Side-chain substitutions in a minibinder against asparagine synthetase B

The target is asparagine synthetase B from Flavobacteriia, represented by this sequence: MKKSLLLVAIMLLGSLSTITAQKFAGLQKSPTDITYAKADRNAAPAIKVVYSRPQKKGRKVFGELVKFDKVWRTGADEATEIKFFKDVKMGDKTVKAGTYSLFTIPGEKEWTIILSSTLDVWGAYTYDESKDVARIKVPAASGDALEVFSIAFKKVDKGYHMVMGWDTARVEVPFYL

The starting design is a minibinder of 63 residues: SEMAEEFAELLAKGNLTEEEAVAFIKKYSELYGWYNPEFQRILKIIIKIIGWGDPDDNFDDDD

The two are predicted to dock like this:
């Protein structure tokens, strides 16, 4: 009688021990998101961007949280990735179809947009200029404050403009197909 | 760990330079991976010392 209760108690304790399993992380503070350049919602995409989206959270962004004149991962956590499904023109450079890291250098009056062949890096701390495949400078513009860093595409006559915004900063990058 | 010992030696020299910081980050991101918790903790210290601005969210924050 007492030995049977002890055996059951031991098995129950053993069962409880085997239930503790894989720990899963909660949602990231800067969620990862995907945005596309497409002709319409049913079309195959021409451009795909994968990026993590930091939140302002009452901080001053450009010039403080993100320094001017320093290379930025253009998002949070991992450097932003951009994929071209076909060759594109950015400035006077033809960029071959493929996946690149999107780095930027924010400035008060203009931003430098950088496509790099370096992939799968966290931040921009090991940025290597020798891996750049294209650069363009675009004017800095302004808009209403955005809490969350955002990238979207607008269709234009021969391609797409990538629009990036966070806080009051805005930049627009032309890609021609 | 080897990473912690090398970092301690870099700090002991004084005046950590950007070149030393980049070399350390490159070596140990390759050896340990970007998401290794000890590497991330050391990376945050390097960012403060060099003055690269605030780090973004890290991957070990569960909120």
């Amino acid at each position: 009688m007492k030995k049977s209760l002890l055996l059951v108690a031991i098995m129950l304790l053993g069962s409880l021990s085997t239930i503790t399993a894989q720990k899963f992380a909660g949602l990231q503070k800067s969620p990862t998101d995907i945005t596309y350049a497409k002709a319409d919602r049913n079309a195959a995409p021409a451009i795909k961007v994968v990026y993590s989206r930091p939140q302002k959270k009452g901080r001053k962004v450009f010039g403080e949280l993100v320094k001017f004149d320093k290379v930025w991962r253009t998002g949070a956590d991992e450097a932003t990735e951009i994929k071209f499904f076909k060759d594109v023109k950015m400035g006077d450079k033809t960029v071959k179809a493929g996946t690149y890291s999107l780095f930027t250098i924010p400035g008060e009056k203009e931003w430098t947009i950088i496509l790099s062949s370096t992939l799968d890096v966290w931040g921009a701390y090991t940025y290597d200029e020798s891996k750049d495949v294209a650069r363009i400078k675009v004017p800095a513009a302004s808009g209403d404050a955005l809490e969350v860093f955002s990238i979207a595409f607008k269709k234009v006559d021969k391609g797409y403009h990538m629009v990036m915004g966070w806080d009051t900063a805005r930049v627009e990058v032309p890609f021609y197909l | 760990s080897e990473m912690a010992e090398e970092f301690a030696e870099l700090l002991a020299k004084g005046n950590l330079t950007e070149e030393e910081a980049v070399a350390f980050i490159k070596k140990y991101s390759e050896l340990y991976g970007w998401y290794n918790p000890e590497f991330q903790r050391i990376l945050k210290i390097i960012i403060k010392i060099i003055g690269w601005g605030d780090p973004d969210d890290n991957f070990d924050d569960d909120d």

The site is built mainly from target loops, one of which presents Val121, Trp122, Tyr125 and Thr126. The binder's Ile25, in helix 2, rests against Thr126, while Trp34, in the following loop, covers Val121, Trp122 and Thr126. Binder Tyr35 lies against Trp122 and hydrogen-bonds to target Glu78. In the binder's helix 3, Gln40 meets Trp122 and Ile47 meets Tyr125. Binder Trp52 also touches Tyr125, ahead of an aspartate-rich tail. All structures and outcomes here are computed predictions, not laboratory measurements. Each step makes one substitution in the running best and is judged against it.

1. With L43E, predicted binding deteriorates relative to the running best, here the starting design. Leu43, in the binder's helix 3, only grazes target Trp122 and Tyr125, yet the glutamate variant cannot be placed reliably on the target. A likely reason is the cost of stripping water from a carboxylate beside two aromatic rings. Leucine stays.

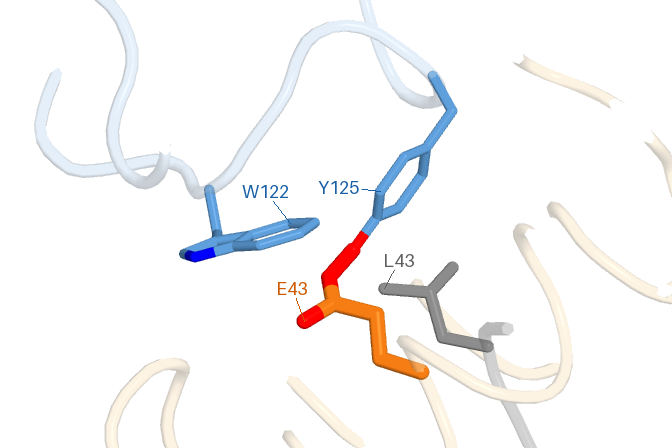
L43E beside target Trp122 and Tyr125, with the old side chain in gray, the new one in orange and target residues in blue. Each close-up shows one of several predicted models, with close polar atoms joined by dashes; the text goes by what most predictions agree on, which may be fewer bonds.

2. The predicted effect of D54L on binding is neutral. Asp54, in the binder's tail, brushes target Leu65, and leucine does no more, although the pose shifts. A nonpolar side chain apparently gains little from a nonpolar neighbor that it hardly reaches. The substitution is not carried forward.

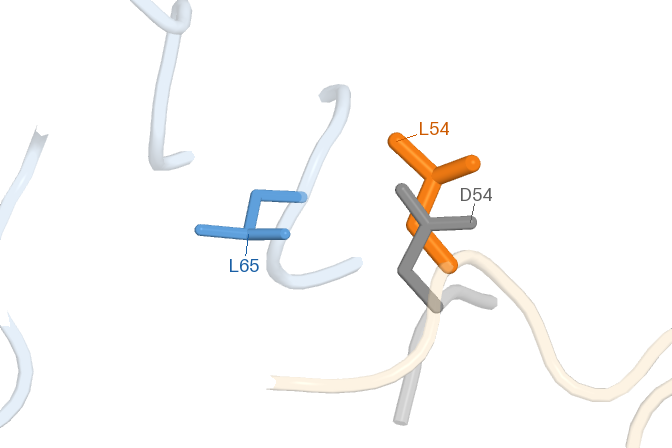
D54L near target Leu65.

3. Modelled binding after G51Y is worse than that of the running best. Gly51, in the binder loop after helix 3, has no persistent target contact, and with tyrosine the binder's placement becomes uncertain. Lost contacts cannot explain this. The loop may need a backbone conformation that favors glycine, or may lack room for a ring. Glycine is retained.

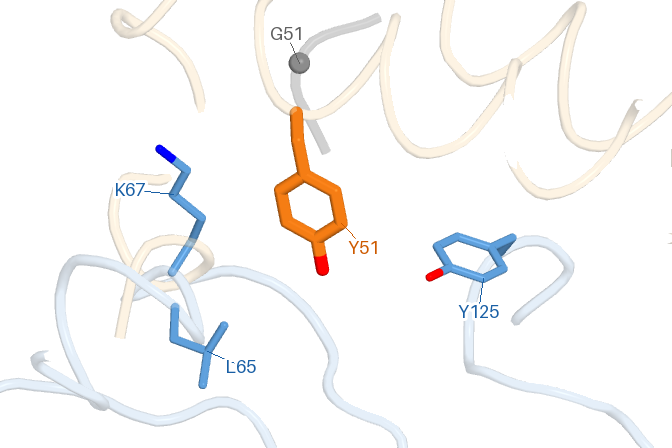
G51Y laid onto the earlier design's pose, with target Leu65, Lys67 and Tyr125.

4. The Q40R variant is one to keep, as it is predicted to bind the target better. Gln40 of binder helix 3 lies against target Trp122, whereas arginine only skims it. Elsewhere, binder Asp56 gains a salt bridge with target Arg59, and binder Tyr35 loses its packing against target Glu78. Since the local contact becomes lighter, the benefit may be indirect, arising from how the tail settles. This variant becomes the running best.

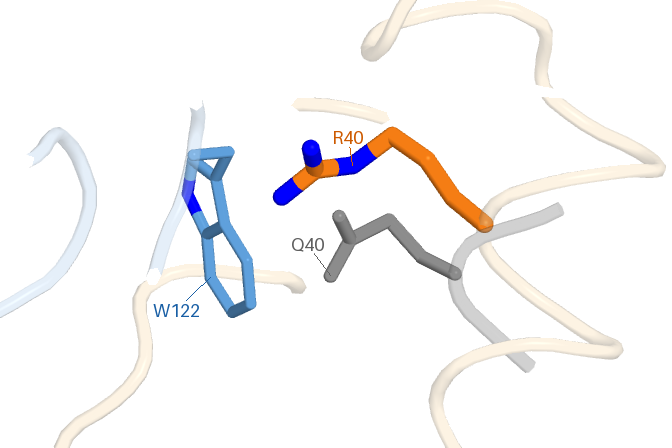
Q40R beside target Trp122.

5. Predicted affinity after S29L stands below that of the running best. Ser29, in binder helix 2, makes a glancing contact with target Thr126, and leucine leaves the complex without a dependable pose. The larger side chain may crowd the spot where binder Ile25 and Trp34 already meet that threonine. Serine remains.

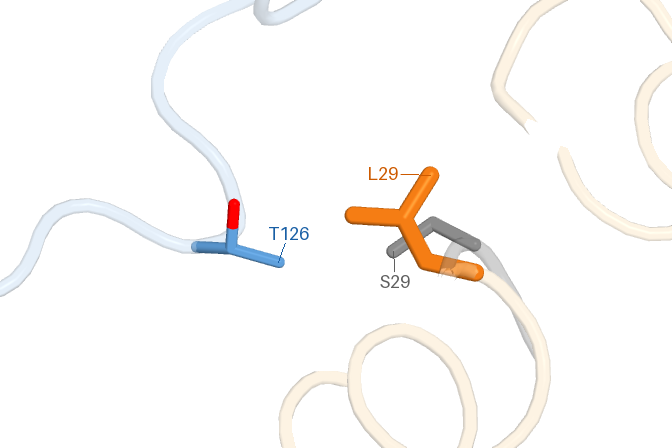
S29L laid onto the earlier design's pose, with target Thr126.

6. The D61T variant is expected to bind the target about as well as the running best. Asp61, near the end of the binder's tail, lightly touches target Ala25, while threonine finds no lasting partner. Binder Trp34 gains a hydrogen bond to the backbone of target Asp120, without net benefit. The charge at position 61 seems dispensable in this design, and the running best is unchanged.

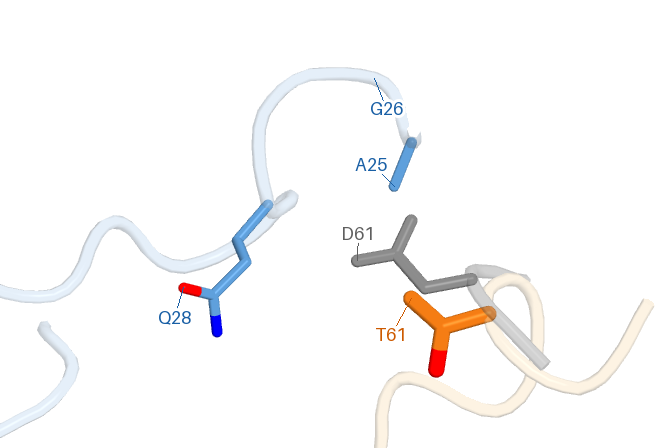
D61T near target Ala25, Gly26 and Gln28.

7. With Y35R, computed binding persists essentially unchanged. At this binder loop position, the tyrosine's hydrogen bond to target Glu78 becomes a salt bridge. The pose also shifts: binder Asp56 loses its packing against target Pro54 and its salt bridge with Arg59, and binder Asp57 loses its salt bridge with target Arg73. The new charge pair may simply offset these losses in the tail. Tyrosine is kept.

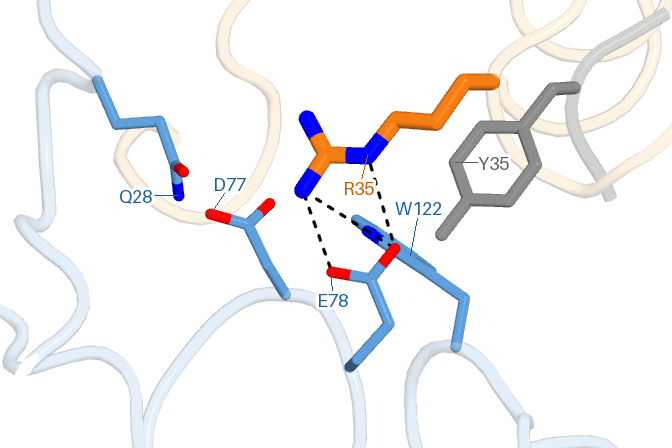
Y35R among target Gln28, Asp77, Glu78 and Trp122.

8. The modelled effect of P55V on binding is neutral. Pro55, in the binder's tail, rests on target Leu65, a contact that valine gives up as the pose moves. Binder Asp56 parts from target Pro54 and Arg59, binder Asp57 switches its salt bridge from target Arg73 to Arg59, and binder Tyr35 regains its packing against target Glu78. The tail seems to have alternative arrangements of similar worth. Proline stays.

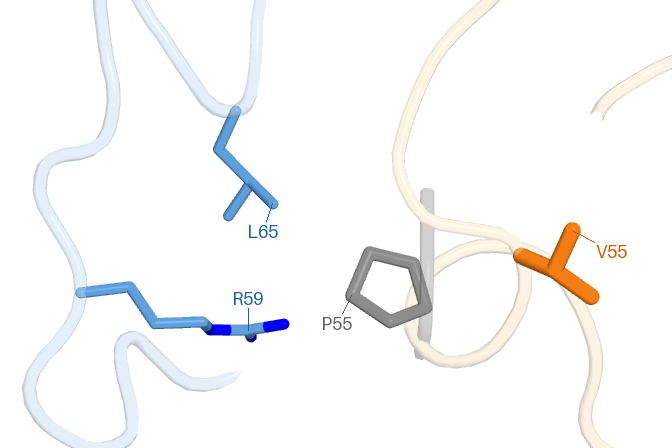
P55V near target Arg59 and Leu65.

9. Predicted binding after I25R is far worse than that of the running best. Ile25, in binder helix 2, sits against target Tyr125 and Thr126, and with arginine no trustworthy pose emerges. A compact nonpolar side chain suits the tyrosine ring and threonine methyl group, whereas a long, charged one probably cannot fit there and remain solvated. Isoleucine is retained.

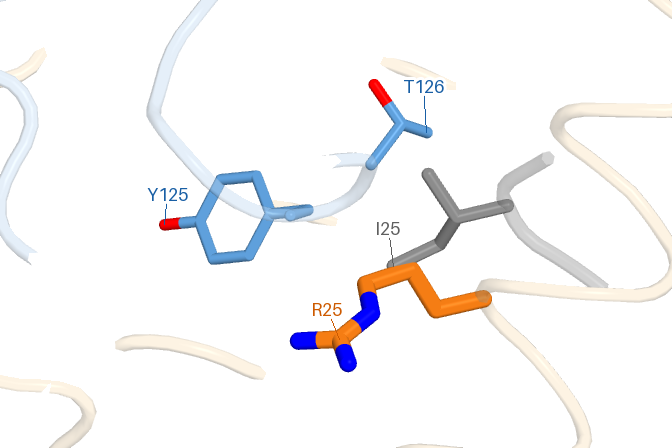
I25R beside target Tyr125 and Thr126.

10. The G53S variant is carried forward, with better predicted binding. Gly53, early in the binder's tail, just reaches target Leu65, and serine extends this faint contact to Glu64 and Lys67. Such light contacts explain little alone. Serine also restricts the backbone more than glycine, which may lower the cost of ordering the tail. The running best is now Q40R+G53S.

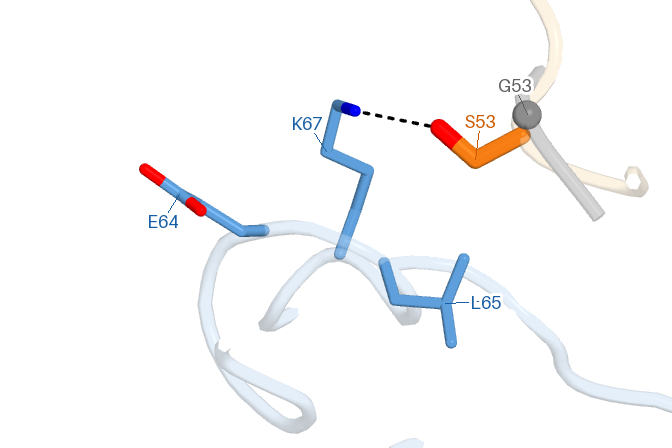
G53S near target Glu64, Leu65 and Lys67.

11. Computed affinity after L43V stands below that of the running best. In the current design, binder Leu43 lies against target Trp122. The shorter valine makes no sustained contact, and binder Trp34 also loses its packing against target Thr126. Together with L43E, this suggests that the position needs both nonpolar character and sufficient reach. Leucine again stays.

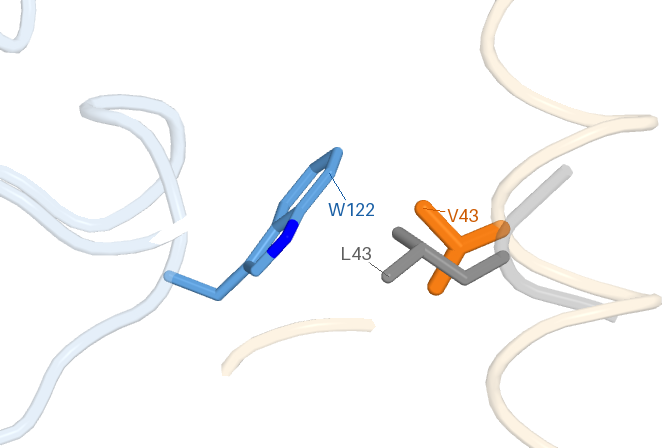
L43V beside target Trp122.

12. The I47R variant is expected to bind the target worse than the running best. Ile47, in binder helix 3, leans on target Tyr125. Arginine preserves that contact and adds a hydrogen bond to the same residue, while binder Ile25 and Asp61 gain packing against target Tyr125 and Lys29, respectively. The added contacts do not account for the decline, which may reflect the cost of partly burying a charge. The variant is dropped.

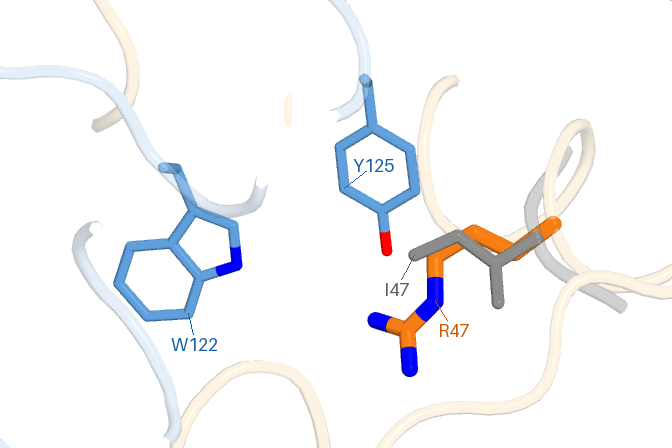
I47R beside target Trp122 and Tyr125.

13. With I47V, predicted binding deteriorates relative to the running best. Valine still meets target Tyr125, so no contact partner is lost. It is, however, one carbon smaller than isoleucine and somewhat less favorable in a helix, and either difference could contribute. Being nonpolar is apparently not enough here, and the binder keeps Ile47.

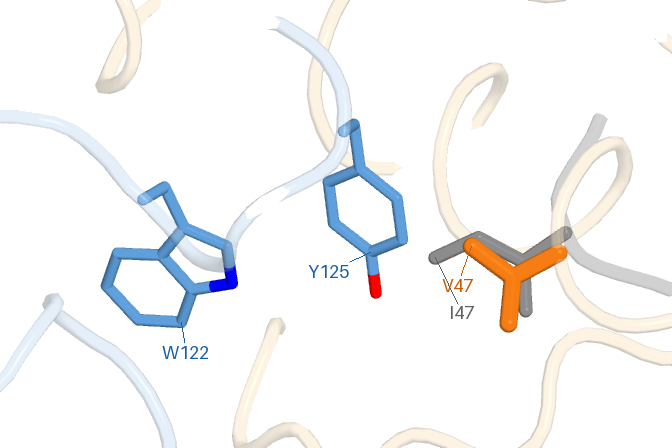
I47V beside target Trp122 and Tyr125.

14. The computed effect of D63W on binding is neutral. Neither aspartate nor tryptophan holds a stable target contact at the binder's last position. The chain end probably stays in solvent, where a large aromatic ring has nothing to cover. The substitution is not adopted.

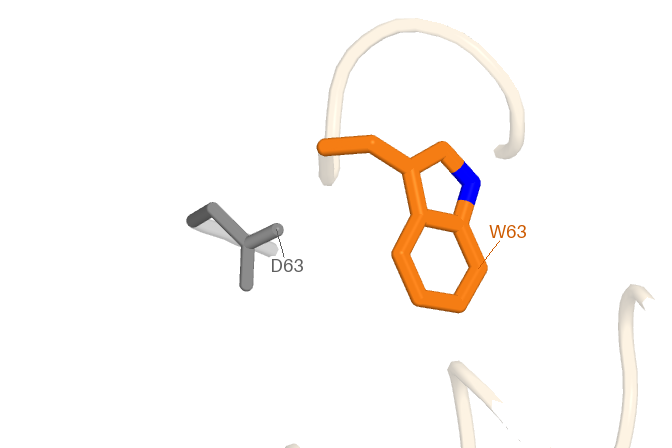
D63W with the old binder laid onto the new pose and no target residue close enough to be drawn.

15. Modelled binding after I25H is far worse than that of the running best. Binder Ile25 rests against target Thr126, whereas the histidine variant has no well-defined placement. Histidine is mostly uncharged at neutral pH, so charge alone is unlikely to explain both this result and I25R. The common factor appears to be the exchange of a branched aliphatic side chain for a polar one of different shape. Isoleucine remains.

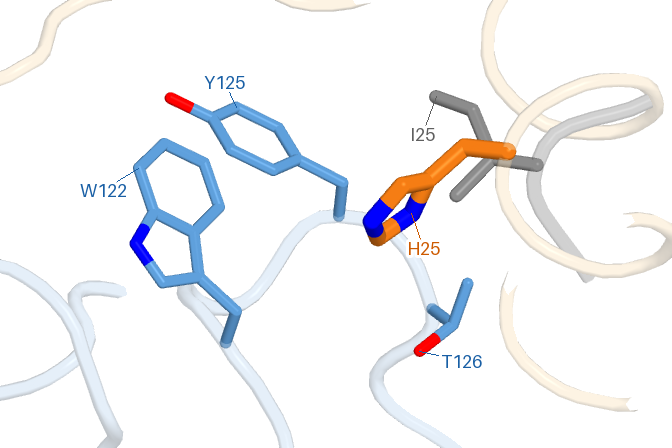
I25H near target Trp122, Tyr125 and Thr126.

16. The I47F variant brings neither gain nor loss in predicted binding. Phenylalanine maintains the binder's contact with target Tyr125 and also reaches Trp122. Read alongside valine and arginine, this suggests that position 47 needs a nonpolar side chain at least as large as isoleucine, with no clear reward for further bulk. The running best keeps isoleucine.

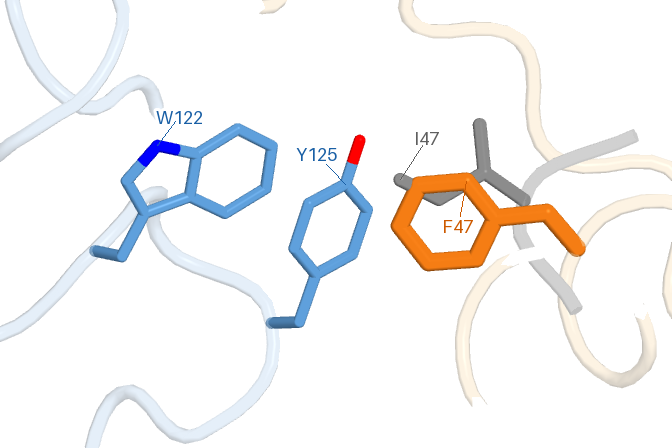
I47F beside target Trp122 and Tyr125.

17. Predicted affinity after D56M stands far above that of the running best. Asp56, in the binder's tail, forms a salt bridge with target Arg59. Methionine instead nestles against target Pro54, Arg73 and Trp166, while its backbone hydrogen-bonds to Arg73 and to the backbone of target Asp77. Elsewhere, binder Lys26 gains a salt bridge with target Asp128, binder Trp34 a hydrogen bond to the backbone of target Asp120, and binder Asn58 a hydrogen bond to target Ser30. The flexible nonpolar side chain plausibly anchors the tail better than an exposed charge pair, allowing the polar contacts to form. The substitution is kept.

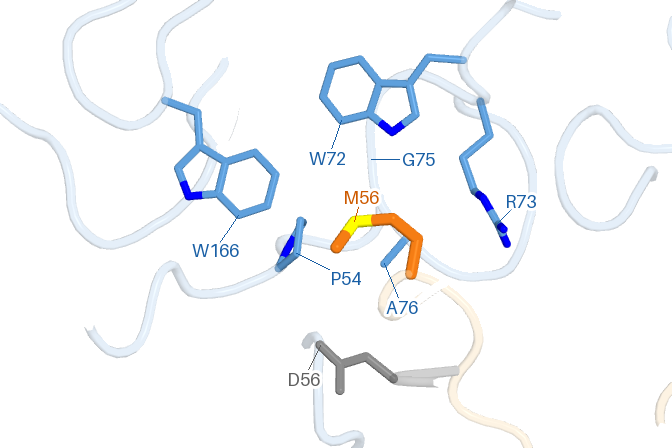
D56M with the old binder laid onto the new pose, among target Pro54, Trp72, Arg73, Gly75, Ala76 and Trp166.

The best design overall is Q40R+G53S+D56M, which has a confidently modelled interface and is predicted to bind far better than the starting design. Its sequence is: SEMAEEFAELLAKGNLTEEEAVAFIKKYSELYGWYNPEFRRILKIIIKIIGWSDPMDNFDDDD

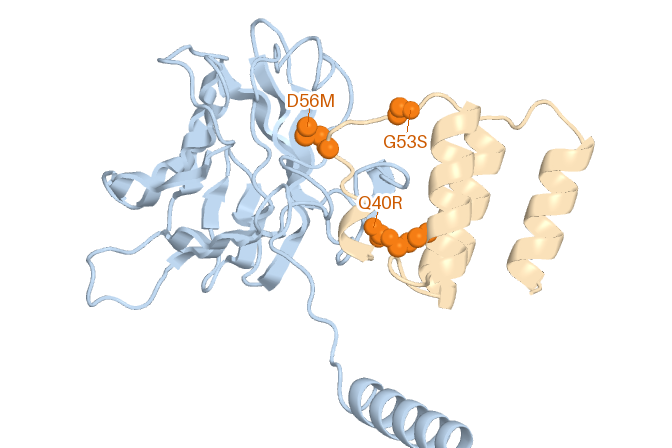
The whole final complex, with the target in pale blue, the binder in pale orange and the side chains that differ from the start as orange spheres.

The predictions favor a binder that covers the target's Val121, Trp122, Tyr125 and Thr126 with well-fitted nonpolar side chains. Binder Ile25 is the most sensitive to loss among the positions tested. Position 43 prefers leucine to a shorter or acidic residue, and position 47 accepts isoleucine or phenylalanine. Binder Trp34 and Trp52 add aromatic contacts, although neither is tested by substitution. Nearby, arginine is favored over glutamine at position 40, and either tyrosine or arginine at position 35 can partner target Glu78.

In the binder's tail, the predictions favor serine at position 53 and, above all, methionine at position 56, set against target Pro54, Arg73 and Trp166. Polar contacts surround it in the final model: binder Asp54 and Asp57 form salt bridges with target Arg73, Asp57 hydrogen-bonds to target Trp122 and Tyr125, and binder Asn58 hydrogen-bonds to target Ser30 and Asp77. The nonpolar substitutions tried at positions 54, 55 and 63 bring no gain, so such side chains seem useful only where the target offers a surface to receive them. The changes to avoid are arginine or histidine at position 25, glutamate at 43, arginine at 47, valine at either 43 or 47, and bulky replacements for Ser29 or Gly51.